# An antibody Fv against YrdA, edit by edit

The antibody covered a surface of the Spirochaetales protein YrdA where a helix, bearing leucine and aromatic side chains, lay beside polar and charged loops.

Target sequence: MIAGYNGTQPTIGRHCYVAPTADIIGDAKLGDGVGIWFHATLRADVNSITIGEQTNIQDNCVLHVTKAQALAVGKRCTIGHGAILHACTIEDDCLIGMGSIVLDGSHIGTQCLVGAGSVVPPNKTYPPHSLIIGSPARAIRQLTEEELLHMKQNTLEYWHFGVDLCEGRQTIG

Starting design: VH: QVQLQESGPGLVKPSETLSLTCTVSGFSVSISMWHWVRQAPGKGLEWLGVISGLGIDIYNTPFTSRLTISVDTSKNQFSLKLSSVTAADTAVYYCARFRRRVLDHWGQGTLVTVSS VL: EIVLTQSPDFQSVTPKEKVTITCRASQSVGNRLHWYQQKPDQSPKLLIKHASTLESGIPSRFSGSGSGTDFTLTINSLEAEDAATYYCQQSKNMPATFGQGTKLEIK

Modelled complex:
């Protein structure tokens, strides 16, 4: 369901794939080539959600805000299956591992990988190129060039699949 | 019918920059991935790099310092620049469309000779 | 990087006979293995995609098989126009590498 909240409608860029079972509510701004996969919930009711171009929000993700803090996800990010993003900032080119939780006021720098199942505590800032793991999550090292390449390839592949569905060049069913 | 056509100079001097353009017709450049592949005379196919319609680029490792691929959506084109060329860069250069994990359409190729 | 090794490098073949070309990957590529035909002075042409799926317009004498690391292209009844160089390519990981090629000639 794509619906407004108190007169504010979602804005969806060109060539986005939005799964039929996704819910996008209120002040959600999606850049070009964004993918929102099955059963993802973006609820921008009390503040805004911004998703940069070519970012994919995978199945069963939950994205929400507070009155005080918006949610911003940069360009070319992968938000893994079942991740929970709450009122945080994720810069460009990040991979947020499946099942992770990123809490209020946290700030993930560019080209970071948050390990699957990690819990990023509130108001914590992580420098660019970090591998971020744990509960509470810590930056344990910098990512290698090979890791950064695999993250970039993963985002490119998700974008390609989404745009094919959006354009009717692939079908589900 | 999608068509790809390479264009650019056929002769480039050593140490200069090789510059090619692929013009895409019958299909929007912004909604697919676009590859450059080359073939030295009598040799096999060598993958150079890829760019998405929105500008995500990945290069083959030996070329990362010399190769730039770019997209111009307003002209429905993508391009290649290879700096500091030598005779080893003499090849036929092909542009190709990548869809569903395969290169399904290729240009005719253009020979670029690096010579003094 | 995934290295693809084709066998043989060269084969001289008689029309109407069966031809088999192999491609071995240095690590698993699943079914992300494709076959191209290149005739002299022409661009490569897609024959087989995803290991075994025949591209539209390609004669049924061509077939592909395999998964993981070991792949085969088969021409069941060779015709004169099949004289060409054949390449496998993987698209599992970047760089999207090619095999070294197999040249077929007609006896």
């Amino acid at each position: 369901m794509i619906a407004g909240y108190n007169g504010t409608q979602p804005t969806i860029g060109r060539h986005c794939y939005v799964a039929p079972t996704a819910d996008i509510i209120g002040d959600a701004k999606l850049g070009d080539g964004v993918g929102i996969w099955f059963h993802a919930t973006l609820r921008a009711d009390v503040n805004s959600i911004t998703i940069g171009e070519q970012t994919n929000i995978q199945d069963n993700c939950v994205l929400h805000v507070t009155k005080a803090q918006a949610l911003a996800v940069g360009k070319r990010c992968t938000i893994g299956h079942g991740a929970i993003l709450h009122a945080c900032t994720i810069e460009d080119d990040c991979l947020i591992g499946m099942g992770s939780i990123v809490l209020d006021g946290s700030h993930i720098g560019t080209q970071c990988l948050v390990g699957a199942g990690s819990v990023v505590p509130p108001n914590k800032t992580y420098p660019p190129h970090s591998l971020i793991i744990g509960s509470p999550a810590r930056a344990i090292r910098q990512l290698t060039e090979e890791e950064l390449l695999h993250m970039k390839q993963n985002t490119l592949e998700y974008w390609h699949f989404g745009v094919d569905l959006c354009e009717g060049r692939q079908t589900i069913g | 019918q999608v068509q790809l056509q390479e264009s650019g100079p056929g002769l480039v001097k050593p140490s200069e920059t090789l510059s090619l353009t692929c013009t895409v017709s019958g299909f929007s450049v912004s909604i697919s991935m676009w590859h450059w592949v080359r073939q030295a005379p009598g040799k096999g196919l060598e993958w150079l790099g890829v760019i998405s319609g929105l500008g995500i680029d990945i290069y083959n490792t030996p070329f990362t310092s010399r190769l730039t691929i770019s997209v111009d959506t307003s002209k429905n084109q993508f391009s290649l620049k290879l700096s500091s060329v030598t005779a080893a860069d003499t090849a036929v250069y092909y542009c190709a469309r990548f869809r569903r994990r395969v290169l399904d359409h290729w240009g005719q190729g253009t020979l670029v000779t690096v010579s003094s | 990087e995934i290295v693809l090794t084709q066998s043989p490098d060269f084969q001289s073949v008689t029309p109407k006979e069966k031809v088999t070309i192999t491609c071995r990957a240095s690590q698993s590529v699943g079914n992300r293995l494709h076959w191209y035909q290149q005739k002299p002075d022409q661009s490569p042409k897609l024959l087989i995609k995803h290991a075994s799926t025949l591209e539209s317009g390609i004669p049924s004498r061509f077939s592909g098989s395999g998964s993981g690391t070991d792949f085969t292209l088969t021409i069941n009844s060779l015709e004169a126009e099949d004289a060409a160089t054949y390449y496998c390519q993987q698209s599992k990981n970047m760089p999207a590498t090619f095999g070294q090629g197999t040249k077929l000639e007609i006896k």

No binding was measured; all structures and outcomes were computed predictions. Antibody residues are marked HC (heavy chain) or LC (light chain) and numbered sequentially along each chain. Unmarked residues belong to the target.

Initially, HC M33, HC I56 and HC I58 rested on the helix, HC D57 formed a salt bridge with K152, and HC S52 and HC L54 held the loop residue Q54. This design served as the current lead until a variant outranked it.

## HC S30T

HC S30, in CDR-H1, grazed H15 and W159. With threonine in place, the binder was predicted to grip about as tightly as the current lead. The added methyl group left both contacts marginal.

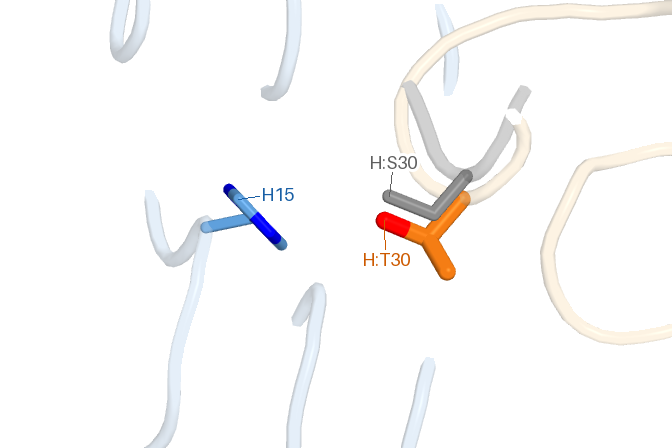
HC S30T beside H15, with the old side chain gray, the new one orange and the target blue. Here and below, any dashes link polar atoms that lie close in one sampled model; the text goes by what most predictions agree on, which may be fewer bonds.

## HC L54Y

HC L54, in CDR-H2, lay against D32 and Q54, its backbone hydrogen-bonded to the latter. The model indicated that tyrosine left the interface about as strong. The ring reached W159 and gained a hydrogen bond to H15, perhaps offsetting the cost of its bulk.

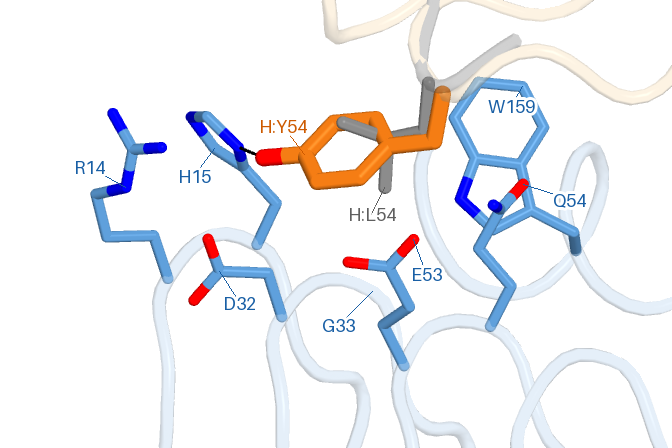
HC L54Y among H15, D32, Q54 and W159.

## HC S30E

Glutamate replaced HC S30, at the fringe of H15 and W159. Predicted binding strength grew, and this variant became the current lead. HC E30 formed a salt bridge with R14 and settled against H15 with a hydrogen bond. Its reach and negative charge probably supplied what serine and threonine could not.

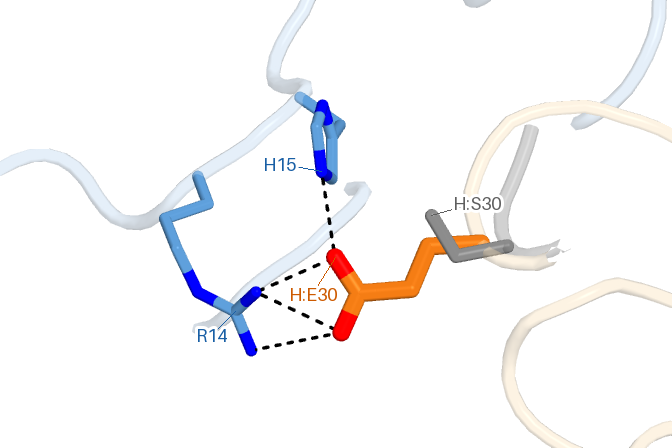
HC S30E beside R14 and H15.

## HC M33A

HC M33, in CDR-H1, covered L156, W159 and H160. When alanine was modeled, the complex was about as stable. Alanine only brushed the helix, but HC R101 gained packing against H160 and F161 and a salt bridge with D164, which may have compensated.

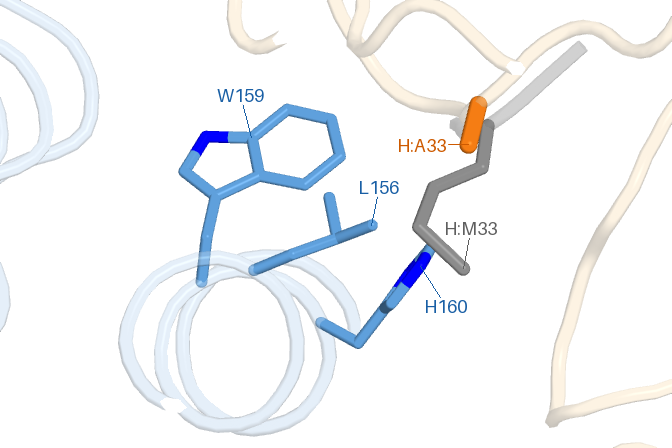
HC M33A facing L156, W159 and H160.

## HC F98T

HC F98, in CDR-H3, leaned on H160. The threonine variant was predicted to be a hit comparable to the current lead. Threonine still met H160, suggesting that this contact needed no aromatic ring.

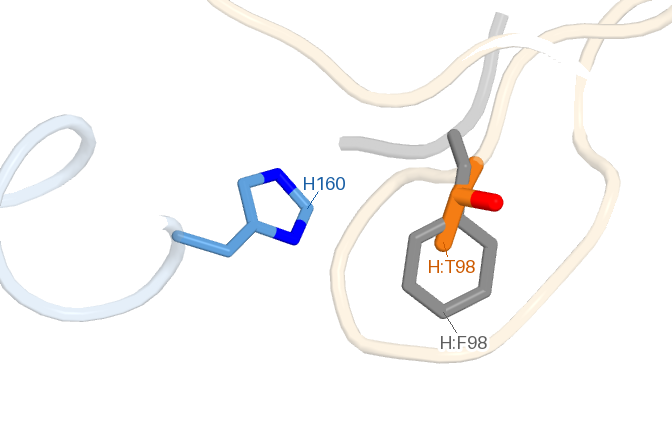
HC F98T beside H160.

## HC L54F

Phenylalanine replaced HC L54 against D32 and Q54. After this edit, the binder was expected to grip more loosely than the current lead. The ring added contacts with H15 and G33 but lacked tyrosine's hydroxyl, so it plausibly covered polar groups without offering a hydrogen bond in return.

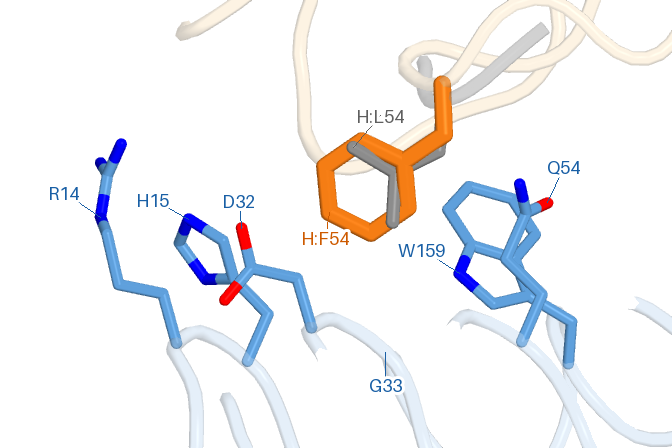
HC L54F among H15, D32, G33 and Q54.

## HC G53K

HC G53, in CDR-H2, lay just within reach of W159. According to the model, lysine greatly weakened the interface. No reliable pose emerged, so the cause remained uncertain: the loop may have needed glycine's small size or backbone freedom.

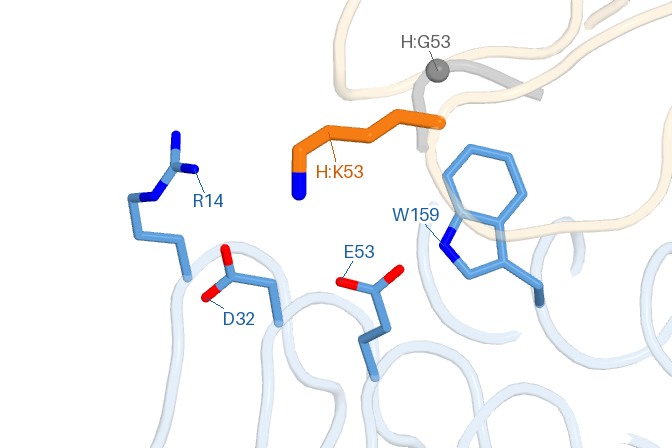
HC G53K laid onto the earlier design's pose, near R14, D32, E53 and W159.

## HC E30L and HC G55L

Leucines replaced HC E30, the partner of R14 and H15, and HC G55, which skimmed Q54. Predicted binding strength fell sharply, and the antibody could not be placed with confidence. Leucine could not supply the salt bridge, and replacing glycine may have strained CDR-H2, but neither effect was isolated.

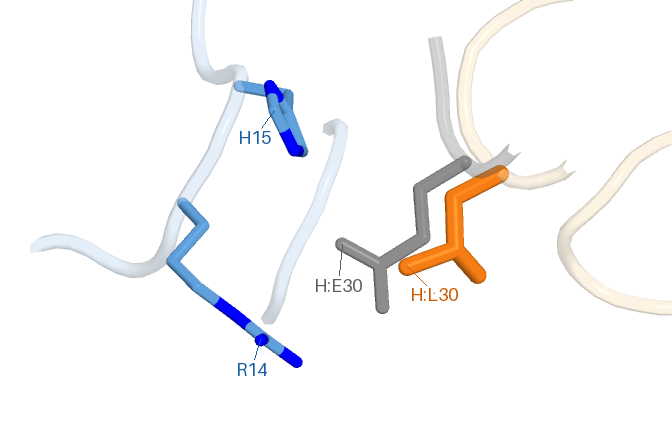
HC E30L beside R14 and H15.

## HC L54W

Tryptophan took the place of HC L54 on D32 and Q54. The modeled complex was strongly destabilized. The indole reached R14 and W159, but HC E30 lost its hold on H15 and HC S52 its hydrogen bond to Q54. The largest ring apparently made its contacts at its neighbors' expense.

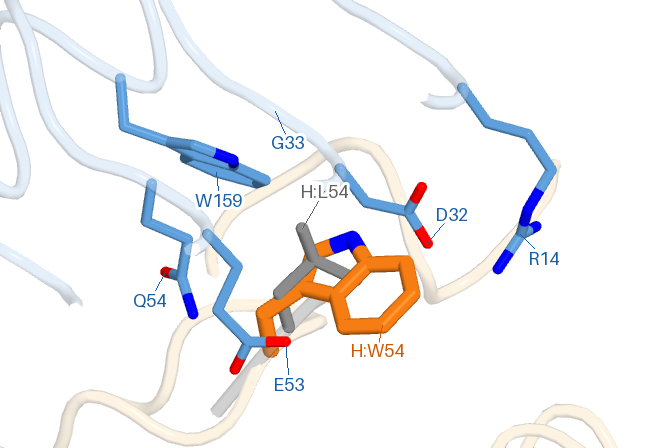
HC L54W among R14, D32, Q54 and W159.

## HC R100N

HC R100, in CDR-H3, made a backbone hydrogen bond with H160 and lay against R169 despite their like charges. Asparagine gave a weaker predicted hit than the current lead. It only grazed H160, D164 and Q170, while HC F98 lost its packing and HC R101 its backbone bond with H160. Arginine may have helped seat the whole loop.

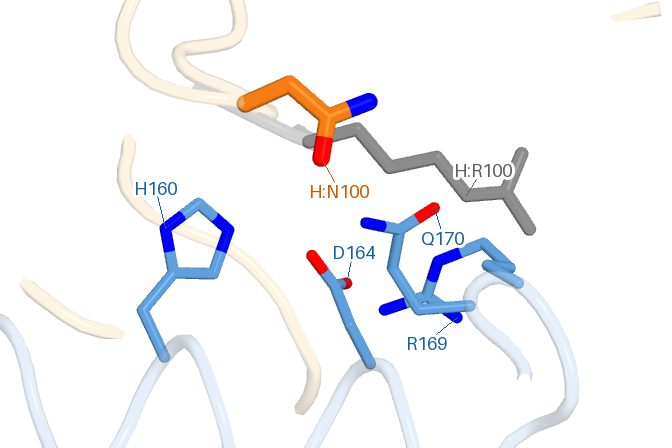
HC R100N near H160, D164, R169 and Q170.

## HC F98G

Glycine removed the HC F98 ring that rested on H160. The binder was then predicted to hold about as tightly as the current lead. That contact faded, but new packing of HC F27 on R169 and HC R100 on F161 possibly made up for it.

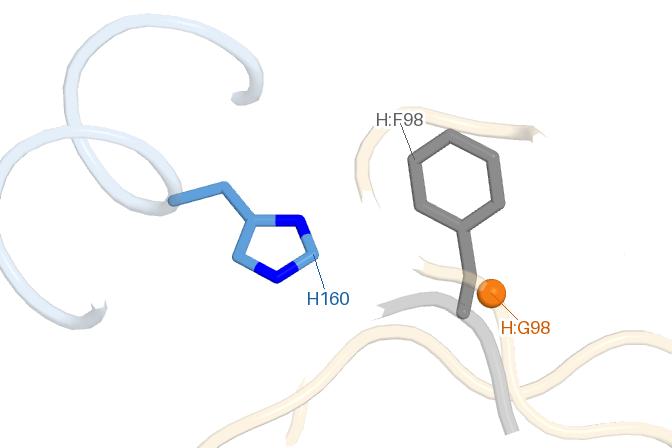
HC F98G beside H160.

## HC S52N

HC S52, in CDR-H2, hydrogen-bonded to Q54 and touched W159. In the model, asparagine greatly strengthened the interface, and this variant became the current lead. HC N52 kept both contacts and added L156, while HC I31 regained a backbone hydrogen bond with R169. The longer polar side chain probably bridged the target's loop and helix more fully.

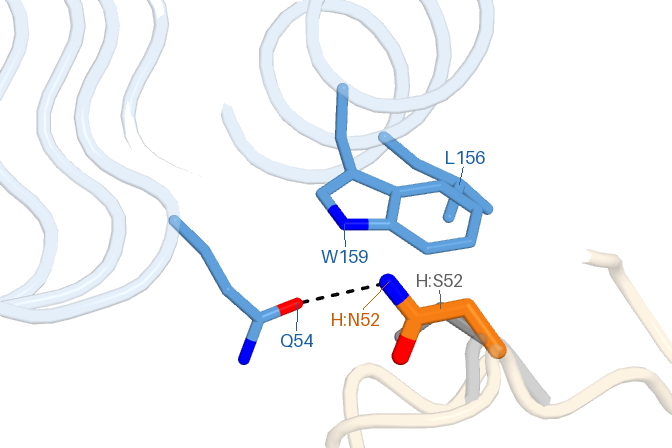
HC S52N with Q54, L156 and W159.

## HC L54I and HC R99W

HC L54 sat against D32 and Q54, while HC R99, in CDR-H3, lay near the like-charged R169. With isoleucine and tryptophan respectively, computed binding strength shrank greatly. HC W99 met R169, and HC I54 kept its packing but lost the backbone hydrogen bond to Q54. Branching near the backbone may have disturbed that bond, although either edit could have caused the decline.

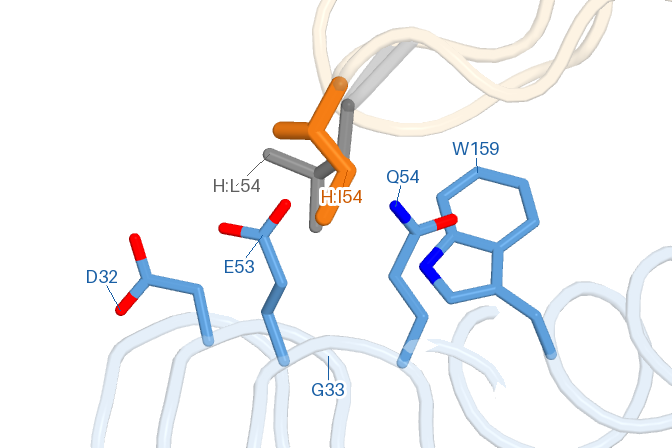
HC L54I among D32, E53, Q54 and W159.

## HC S32W and LC M94N

HC S32, in CDR-H1, brushed W159, and LC M94, in CDR-L3, rested on Q153. When both edits were modeled, the stability of the complex was essentially unaffected. HC W32 took over V163 and E167 from HC I31, while LC N94 scarcely reached Q153. Gains and losses seemed to cancel.

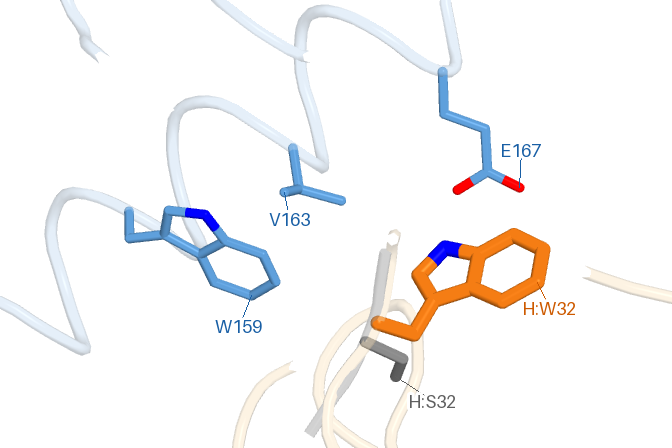
HC S32W near W159, V163 and E167.

## HC F98Y

In the current lead, HC F98 only skimmed H160. Tyrosine yielded a comparable predicted hit. Its contact was equally faint, consistent with a side chain that contributed little.

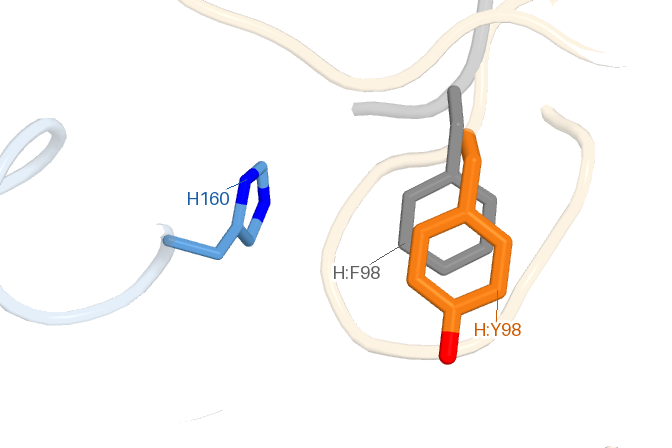
HC F98Y beside H160.

## HC S32A and LC R32G

HC S32 lightly touched W159, and LC R32, in CDR-L1, had no lasting target contact. Once both edits were made, the binder was predicted to grip more tightly than the current lead, and both were kept. Neither new residue gained contacts, though HC M33 now met W159, HC I58 met L156, and HC R100 made a backbone hydrogen bond with H160. The benefit was presumably indirect and could not be assigned to either edit.

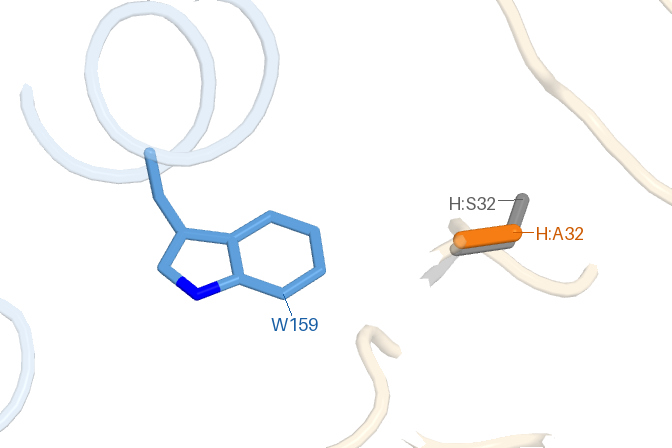
HC S32A beside W159.

## HC S30E, HC S32A, HC S52N and LC R32G together

The best design overall carried these four edits and was predicted to bind far better than the start, with a confidently modeled interface.

Final design: VH: QVQLQESGPGLVKPSETLSLTCTVSGFSVEIAMWHWVRQAPGKGLEWLGVINGLGIDIYNTPFTSRLTISVDTSKNQFSLKLSSVTAADTAVYYCARFRRRVLDHWGQGTLVTVSS VL: EIVLTQSPDFQSVTPKEKVTITCRASQSVGNGLHWYQQKPDQSPKLLIKHASTLESGIPSRFSGSGSGTDFTLTINSLEAEDAATYYCQQSKNMPATFGQGTKLEIK

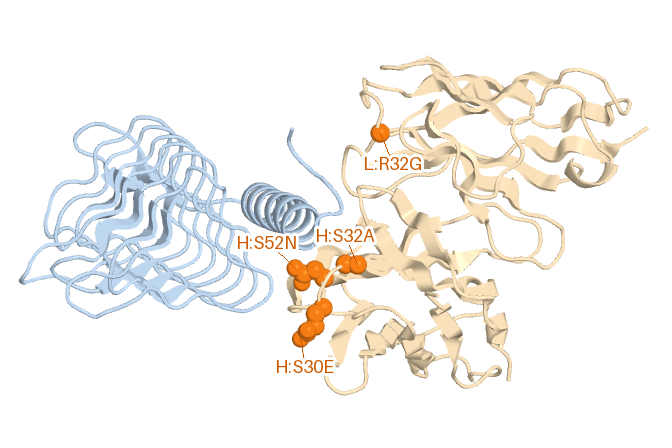
The whole final complex, with the target pale blue, the binder pale orange and side chains differing from the start as orange spheres.

## What this surface favored

The predictions favored polar side chains long enough to reach their partners: glutamate at HC 30 for R14 and H15, and asparagine at HC 52 between Q54 and the helix. Aliphatic residues at HC 31, HC 56 and HC 58 covered the helix, and aspartate at HC 57 paired with K152, although none of these was varied. Arginine was preferred to asparagine at HC 100, whereas HC 33 tolerated alanine and HC 98 accepted every replacement tried.

The predictions were stricter beside the target's loops, favoring glycine at HC 53 and leucine or tyrosine at HC 54. They argued against lysine at HC 53, phenylalanine or tryptophan at HC 54, and the pairs HC E30L with HC G55L and HC L54I with HC R99W. Added contact alone was a poor guide, especially when it came at the cost of hydrogen bonds to H15 and Q54.